Engineer: The surface this nanobody is to cover spans helices, strands and loops of UPF0102 protein NCTC13150_00934, from Urinicoccus.

The target sequence is: MNHISFGARGEEIAANYLSNLGYKILRRNYKNSIGELDIIALDGITLVVVEVKTRKNDRYGHAFEAVHESKQRKIKDTTLLFLQEEGNRFLECRFDVIEVYPYREKQCNHFIDAFW

The starting nanobody, numbered sequentially along its chain, is: QVQLVESGGGLVQAGGSLRLSCTASGYDISDDILAWYRQAPGKERELVAAISDNGRTRYADSVKGRFTISRDNTKNTVSLQMDSLKPEDTAVYYCNAQLFEEYTGSVREFWGQGTQVTVSS

Structure prediction before any mutation:
């Protein structure tokens, strides 16, 4: 049975959104000894690590939800190990957030360079 | 079997120009990120310029506005036009091709042997 969770559906929507923008999706749900990354992609020569936040349709508007500082550090450290093992040391690296609303007409809010 | 062969290096006066060319054989570079790196004596190898498969470019700050990277997939080549050369541009220049495999994140990478560029004052 191919039941997928709400979050996994959101990541698929985000990956398709990025592909339609011309990004290459390198990895999804990457894990190493330090942590996990939702999506690793290339935007030209820039490595883009994307944190995906999936939300149900809410009758009240949502402000952008920042990624907590401790999670930001985990993502950065996980990315550094990835770059050491498989990446190109001279590529630029960027951290994005995509908020996904699966039931809205516009499903993705893409926040480029959302944290550093 | 796969080779990247650089050409166009040499000795040039400060303020002059050179055009480096790199041709791949045994390998189609159309999907690769292509780059030029350089290494001066006693220094770390550094990125000079890169160009993606869809034509997006990046340059080191030290060469921006003076160097231009380009690719010609039909000739299986990447080139570096170097204008307004300075003595600090003196280095061995290396051609690089990288293919990032989708969904695995693996990198296939090839390097040329390098070509010397010497800029005299």

What does that surface offer?

Analyst: Hydrophobic target residues such as L26, L42, I45, F90 and L91 lie among charged ones, including K24, D43, R89 and E92. All structures and binding effects here are model predictions, not laboratory measurements. The starting nanobody has no reliable pose. Each round is compared with the template, meaning the best design so far.

Engineer: The first swap is F100W, in CDR3. How does it fare?

Analyst: It is predicted to improve binding. A defined pose emerges, with W100 against the target's L26, L42, E86, R89 and F90 and a backbone hydrogen bond to K24. The larger indole ring probably covers this partly hydrophobic patch more fully. This becomes the template.

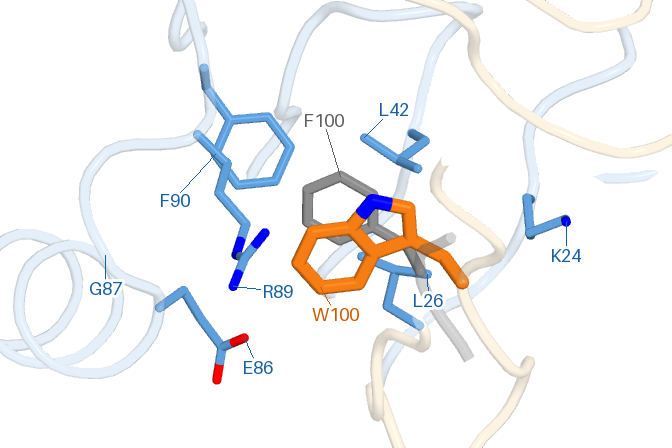
F100W near target K24, L26, L42, R89 and F90, with the old side chain gray, the new one orange and target residues blue. Only one of the repeated predictions is pictured each time, with dashes for its possible hydrogen bonds; only those that persist from model to model count as bonds in the text.

Engineer: And A50L, in CDR2?

Analyst: It ranks better and is kept. Alanine only grazes the target's I45, whereas leucine reaches both I45 and L91, plausibly filling a hydrophobic gap. The binder's framework also joins in: L47 meets target R89 and F90, and Y37 hydrogen-bonds to the backbone of N88.

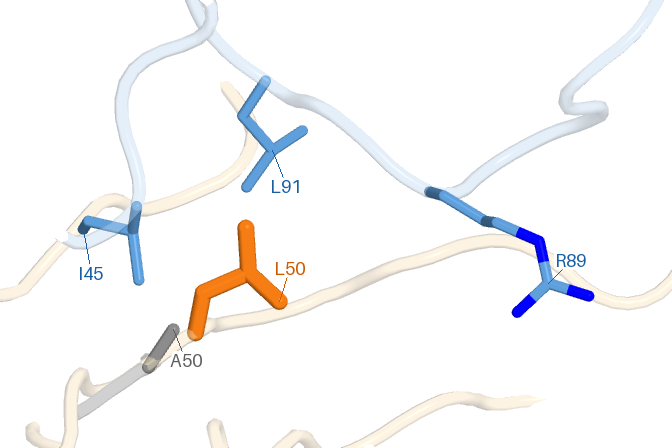
A50L with target I45, R89 and L91.

Engineer: What about G105E, in CDR3?

Analyst: Predicted affinity decreases sharply. G105 forms a backbone hydrogen bond with the backbone of target L26, but the glutamate variant has no dependable pose. The loop may need glycine's flexibility or small size, so glycine stays.

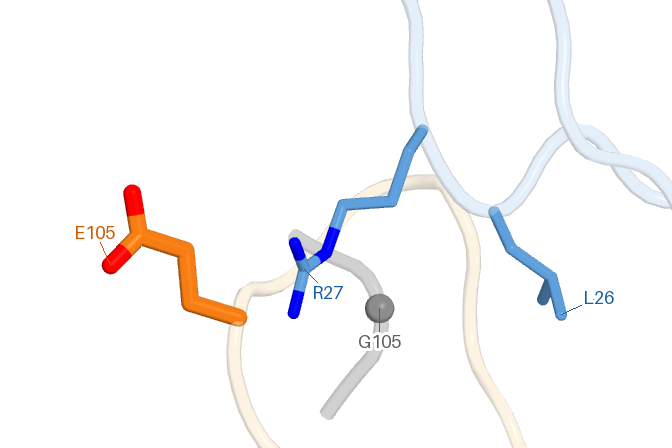
G105E laid onto the earlier design's pose, near target L26 and R27.

Engineer: Back in CDR2, what does L50F do?

Analyst: The calculation strongly disfavors it. Leucine's fit against target I45 and L91 gives way to an uncertain pose. A rigid aromatic ring may be too bulky for this space, and L50 remains.

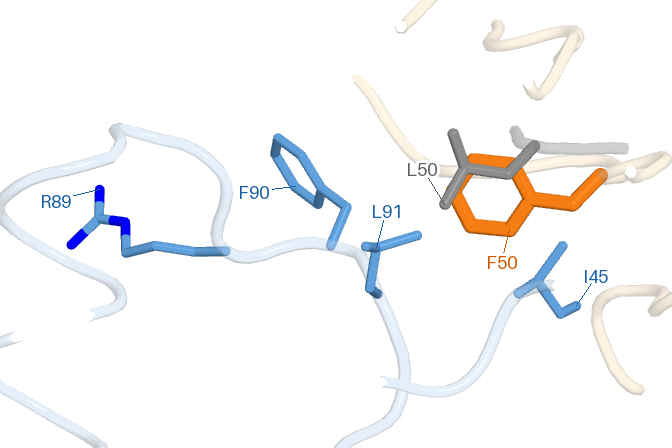
L50F with target I45, R89, F90 and L91.

Engineer: The next round combines L50A and R58K in CDR2 with R108E in CDR3.

Analyst: That ranks worse and is dropped. A50 touches target F90 instead of I45 and L91. K58 keeps arginine's salt bridge to E92 but shifts from L91 to I45 and E92. Position 108 has no lasting contact either way. The binder also loses the hydrogen bonds from Y37 and W100, and L47's contact with R89. Losing leucine is a plausible cause, though the swaps cannot be separated here.

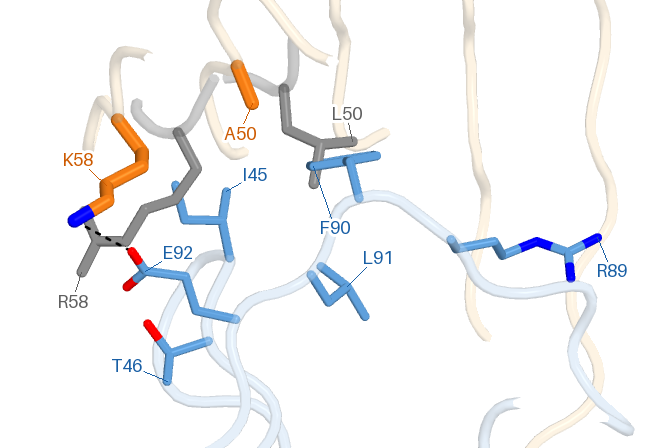
R58K and L50A with target I45, F90, L91 and E92.

Engineer: How does E102K, in CDR3, compare?

Analyst: It is a much poorer predicted binder, with no settled pose. E102 rests against the target's K24, so lysine may bring like charges together. The template keeps glutamate.

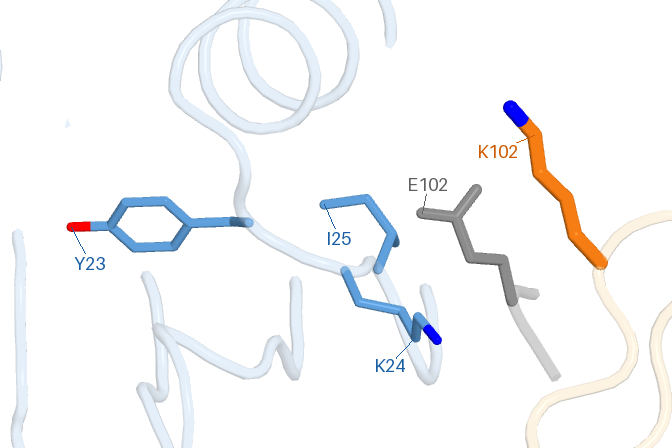
E102K laid onto the earlier design's pose, near target Y23, K24 and I25.

Engineer: And I33V, in CDR1?

Analyst: Predicted affinity falls steeply, so I33 stays. Isoleucine contacts target I45, while the valine variant cannot be placed reliably. Shorter reach may matter, though that contact hardly explains so large an effect.

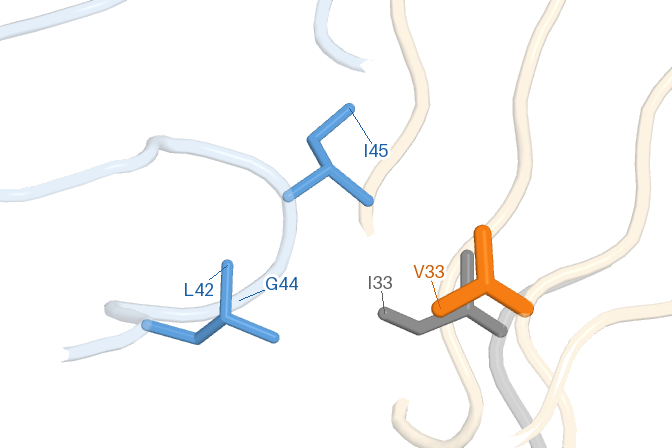
I33V with target L42, G44 and I45.

Engineer: What happens with W100F, now that L50 is present?

Analyst: It ranks far worse. Tryptophan's spread across target L26, L42, E86, R89 and F90 is replaced by an unresolved pose. L50 apparently cannot compensate, and W100 is retained.

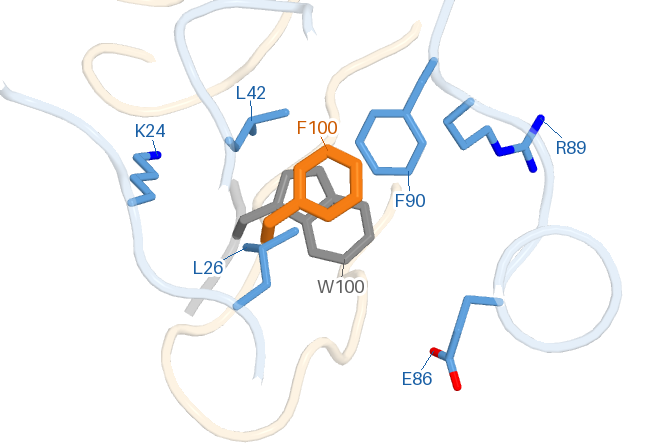
W100F with target K24, L26, L42, R89 and F90.

Engineer: What about E102L?

Analyst: This is predicted to impair binding severely and is discarded. Glutamate's contact with target K24 gives way to no trustworthy pose. Leucine is uncharged, so repulsion cannot explain both substitutions. The position may need a polar group compatible with lysine.

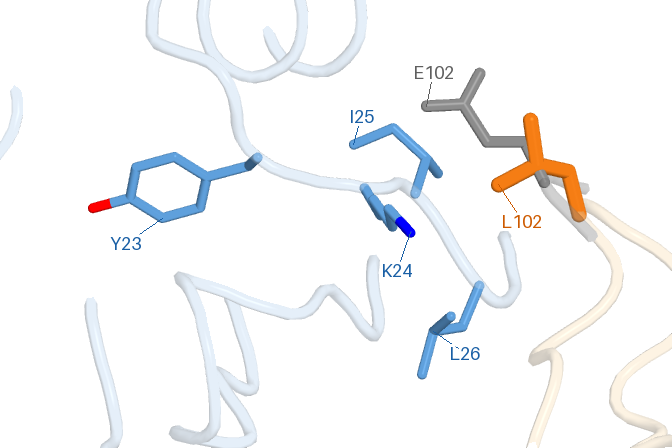
E102L with target Y23, K24, I25 and L26.

Engineer: Further along CDR3, how does T104Y do?

Analyst: It is disfavored, leaving the template unchanged. T104 makes a backbone hydrogen bond to target R27, while tyrosine finds no stable contact. The binder's D53 gains a salt bridge to K24, and E102 moves from K24 to I25. However, W100 loses its backbone bond to K24, and Y103 loses its own to I25. The bulky ring may pull the loop away from this strand.

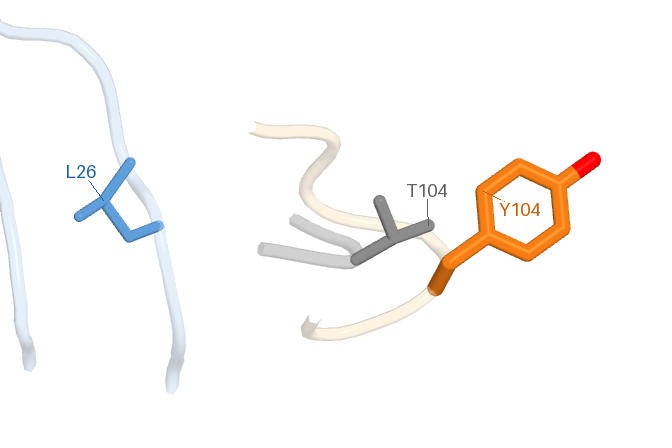
T104Y near target L26.

Engineer: Now R56D and R58Y in CDR2, together with Y103R in CDR3?

Analyst: The combination ranks far worse, lacks a reliable pose and is dropped. In the template, R56 forms a salt bridge with target D43 and hydrogen-bonds to its backbone. R58 touches L91 and pairs with E92, while Y103 lies against I25 and R28 and bonds backbone to backbone with I25. Aspartate near D43 and arginine near R28 could both be repelled, but no single swap can be blamed.

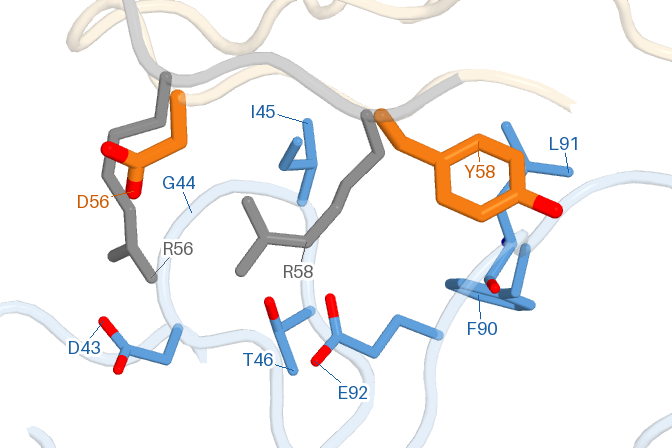
R58Y and R56D laid onto the earlier design's pose, near target D43, I45, L91 and E92.

Engineer: And R58Y with T104S and G105Y?

Analyst: The calculation heavily disfavors them and gives no clear pose, so none is kept. The original residues supply the contacts with target L91 and E92 and the backbone bonds to R27 and L26. Tyrosine could crowd position 58 or 105, but their separate effects are unknown.

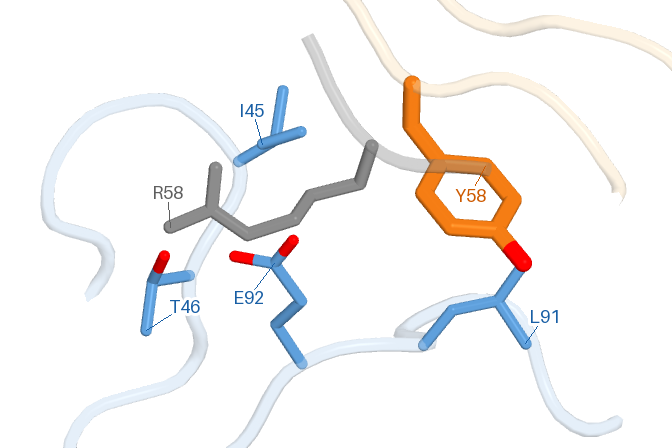
R58Y with target I45, T46, L91 and E92.

Engineer: What does R58S do alone?

Analyst: Predicted affinity increases, making this the new template. Serine sits against target L91 and E92 without arginine's salt bridge, suggesting that a compact fit matters more here than charge pairing. Elsewhere, the binder's E102 gains a hydrogen bond to the backbone of I25, while Y37 loses its bond to N88.

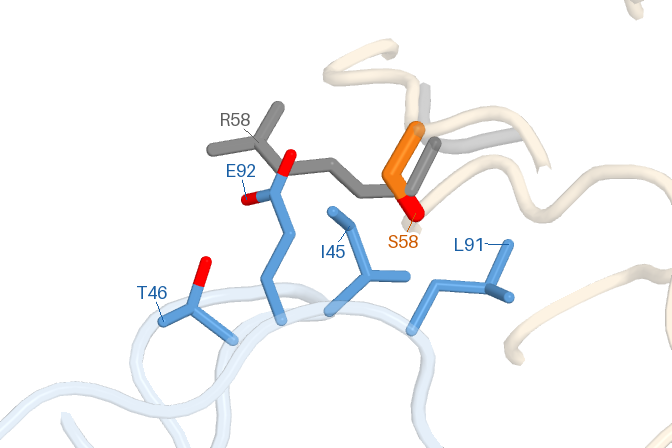
R58S with target I45, T46, L91 and E92.

Engineer: How about W100L?

Analyst: It is a poorer predicted binder, so tryptophan stays. Leucine preserves the backbone bond to target K24 and the contacts with L26 and F90, but no longer reaches L42 or R89. The binder's Q98 picks up a hydrogen bond to R89, apparently too little to replace the indole's broad coverage.

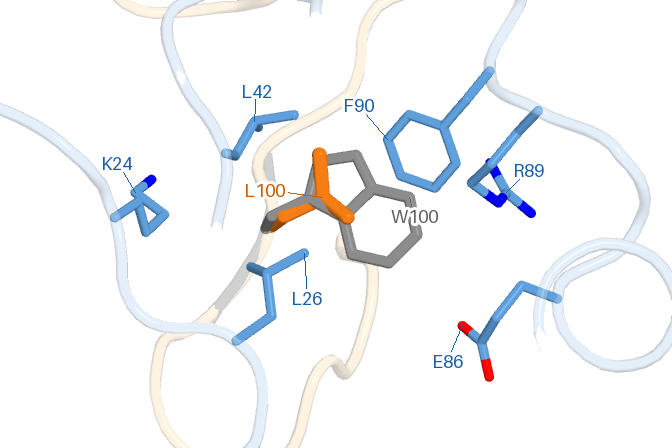
W100L with target K24, L26, L42, R89 and F90.

Engineer: And S52R, in CDR2?

Analyst: It is predicted to impair binding greatly and is not adopted. Serine nestles against target G44 and I45, whereas the arginine variant has no credible pose. There is probably too little room for a long side chain against that loop.

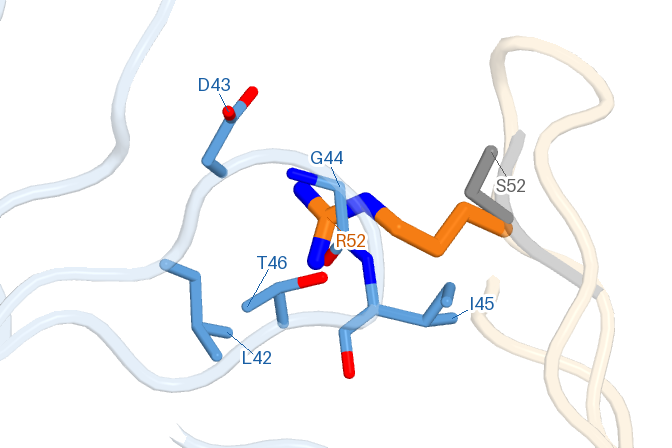
S52R laid onto the earlier design's pose, near target D43, G44 and I45.

Engineer: What about Y59A in CDR2, with E102N and E109D in CDR3?

Analyst: The calculation favors this set, and it all enters the template. Position 59 only brushes target L91 before and after, and D109 preserves the salt bridge to R89. N102 keeps glutamate's contacts with K24 and the I25 backbone, and adds a hydrogen bond to S19. The binder's Y103 now also touches S19 and hydrogen-bonds to N16, although G105 loses its bond to L26. Reaching the helix may explain the gain, but no swap can be credited alone.

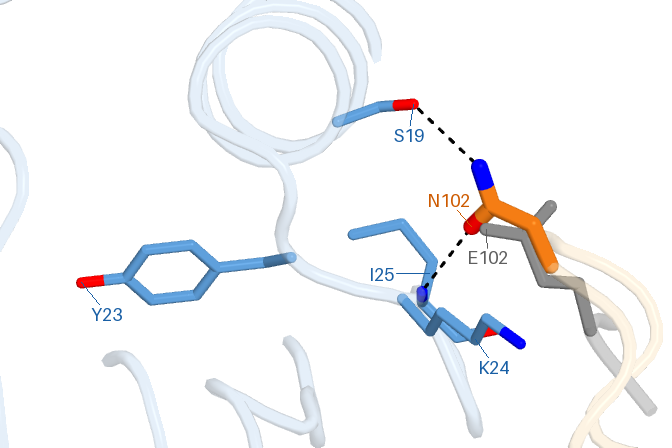
E102N with target S19, Y23, K24 and I25.

Engineer: And S58G?

Analyst: It ranks worse, so serine remains. Serine rests on target L91 and E92, while glycine only skims I45 and L91. The binder also loses I33's contact with I45 and W100's backbone bond to K24. Some side chain seems necessary here to seat the nanobody.

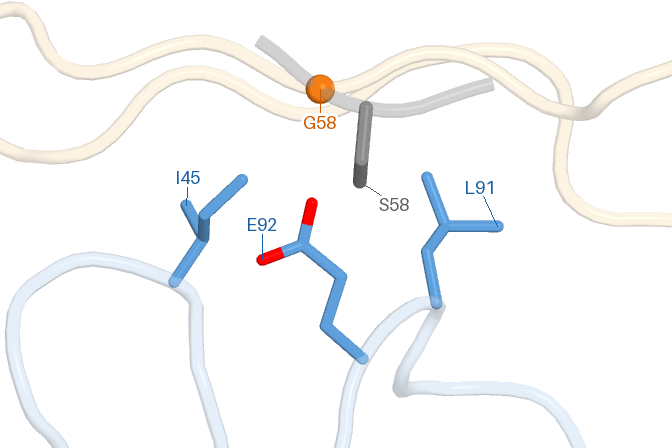
S58G with target I45, L91 and E92.

Engineer: Which design comes out best overall?

Analyst: The one carrying A50L, R58S, Y59A, F100W, E102N and E109D. It ranks far better than the start and has a confidently predicted interface.

Its sequence is: QVQLVESGGGLVQAGGSLRLSCTASGYDISDDILAWYRQAPGKERELVALISDNGRTSAADSVKGRFTISRDNTKNTVSLQMDSLKPEDTAVYYCNAQLWENYTGSVRDFWGQGTQVTVSS

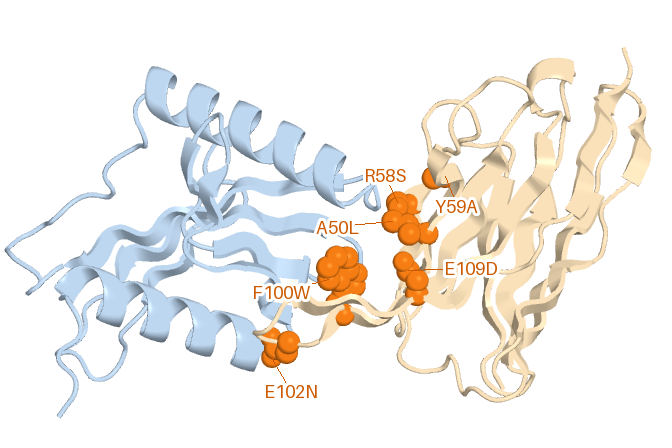
The final complex, with the target pale blue, the binder pale orange and side chains that differ from the start as orange spheres.

Engineer: So what does this target want from a binder?

Analyst: The predictions favor hydrophobic side chains of well-matched size. Tryptophan at binder position 100 covers target L26, L42, R89 and F90. I33 and L50 meet target I45, and framework L47 lies against R89, F90 and L91. Small serines suit binder position 52, beside G44, and position 58, beside L91 and E92.

Polar contacts surround that core. The binder's N102 and Y103 bond to the backbone of target I25 and reach S19 and N16 on the helix. Binder R56 pairs with target D43, and D109 with R89, though neither pair's value is isolated.

The predictions argue against phenylalanine or leucine at binder position 100, valine at 33, alanine or phenylalanine at 50, and glycine at 58. They also disfavor lysine or leucine at 102, and larger side chains such as arginine at 52, tyrosine at 104 and glutamate at 105.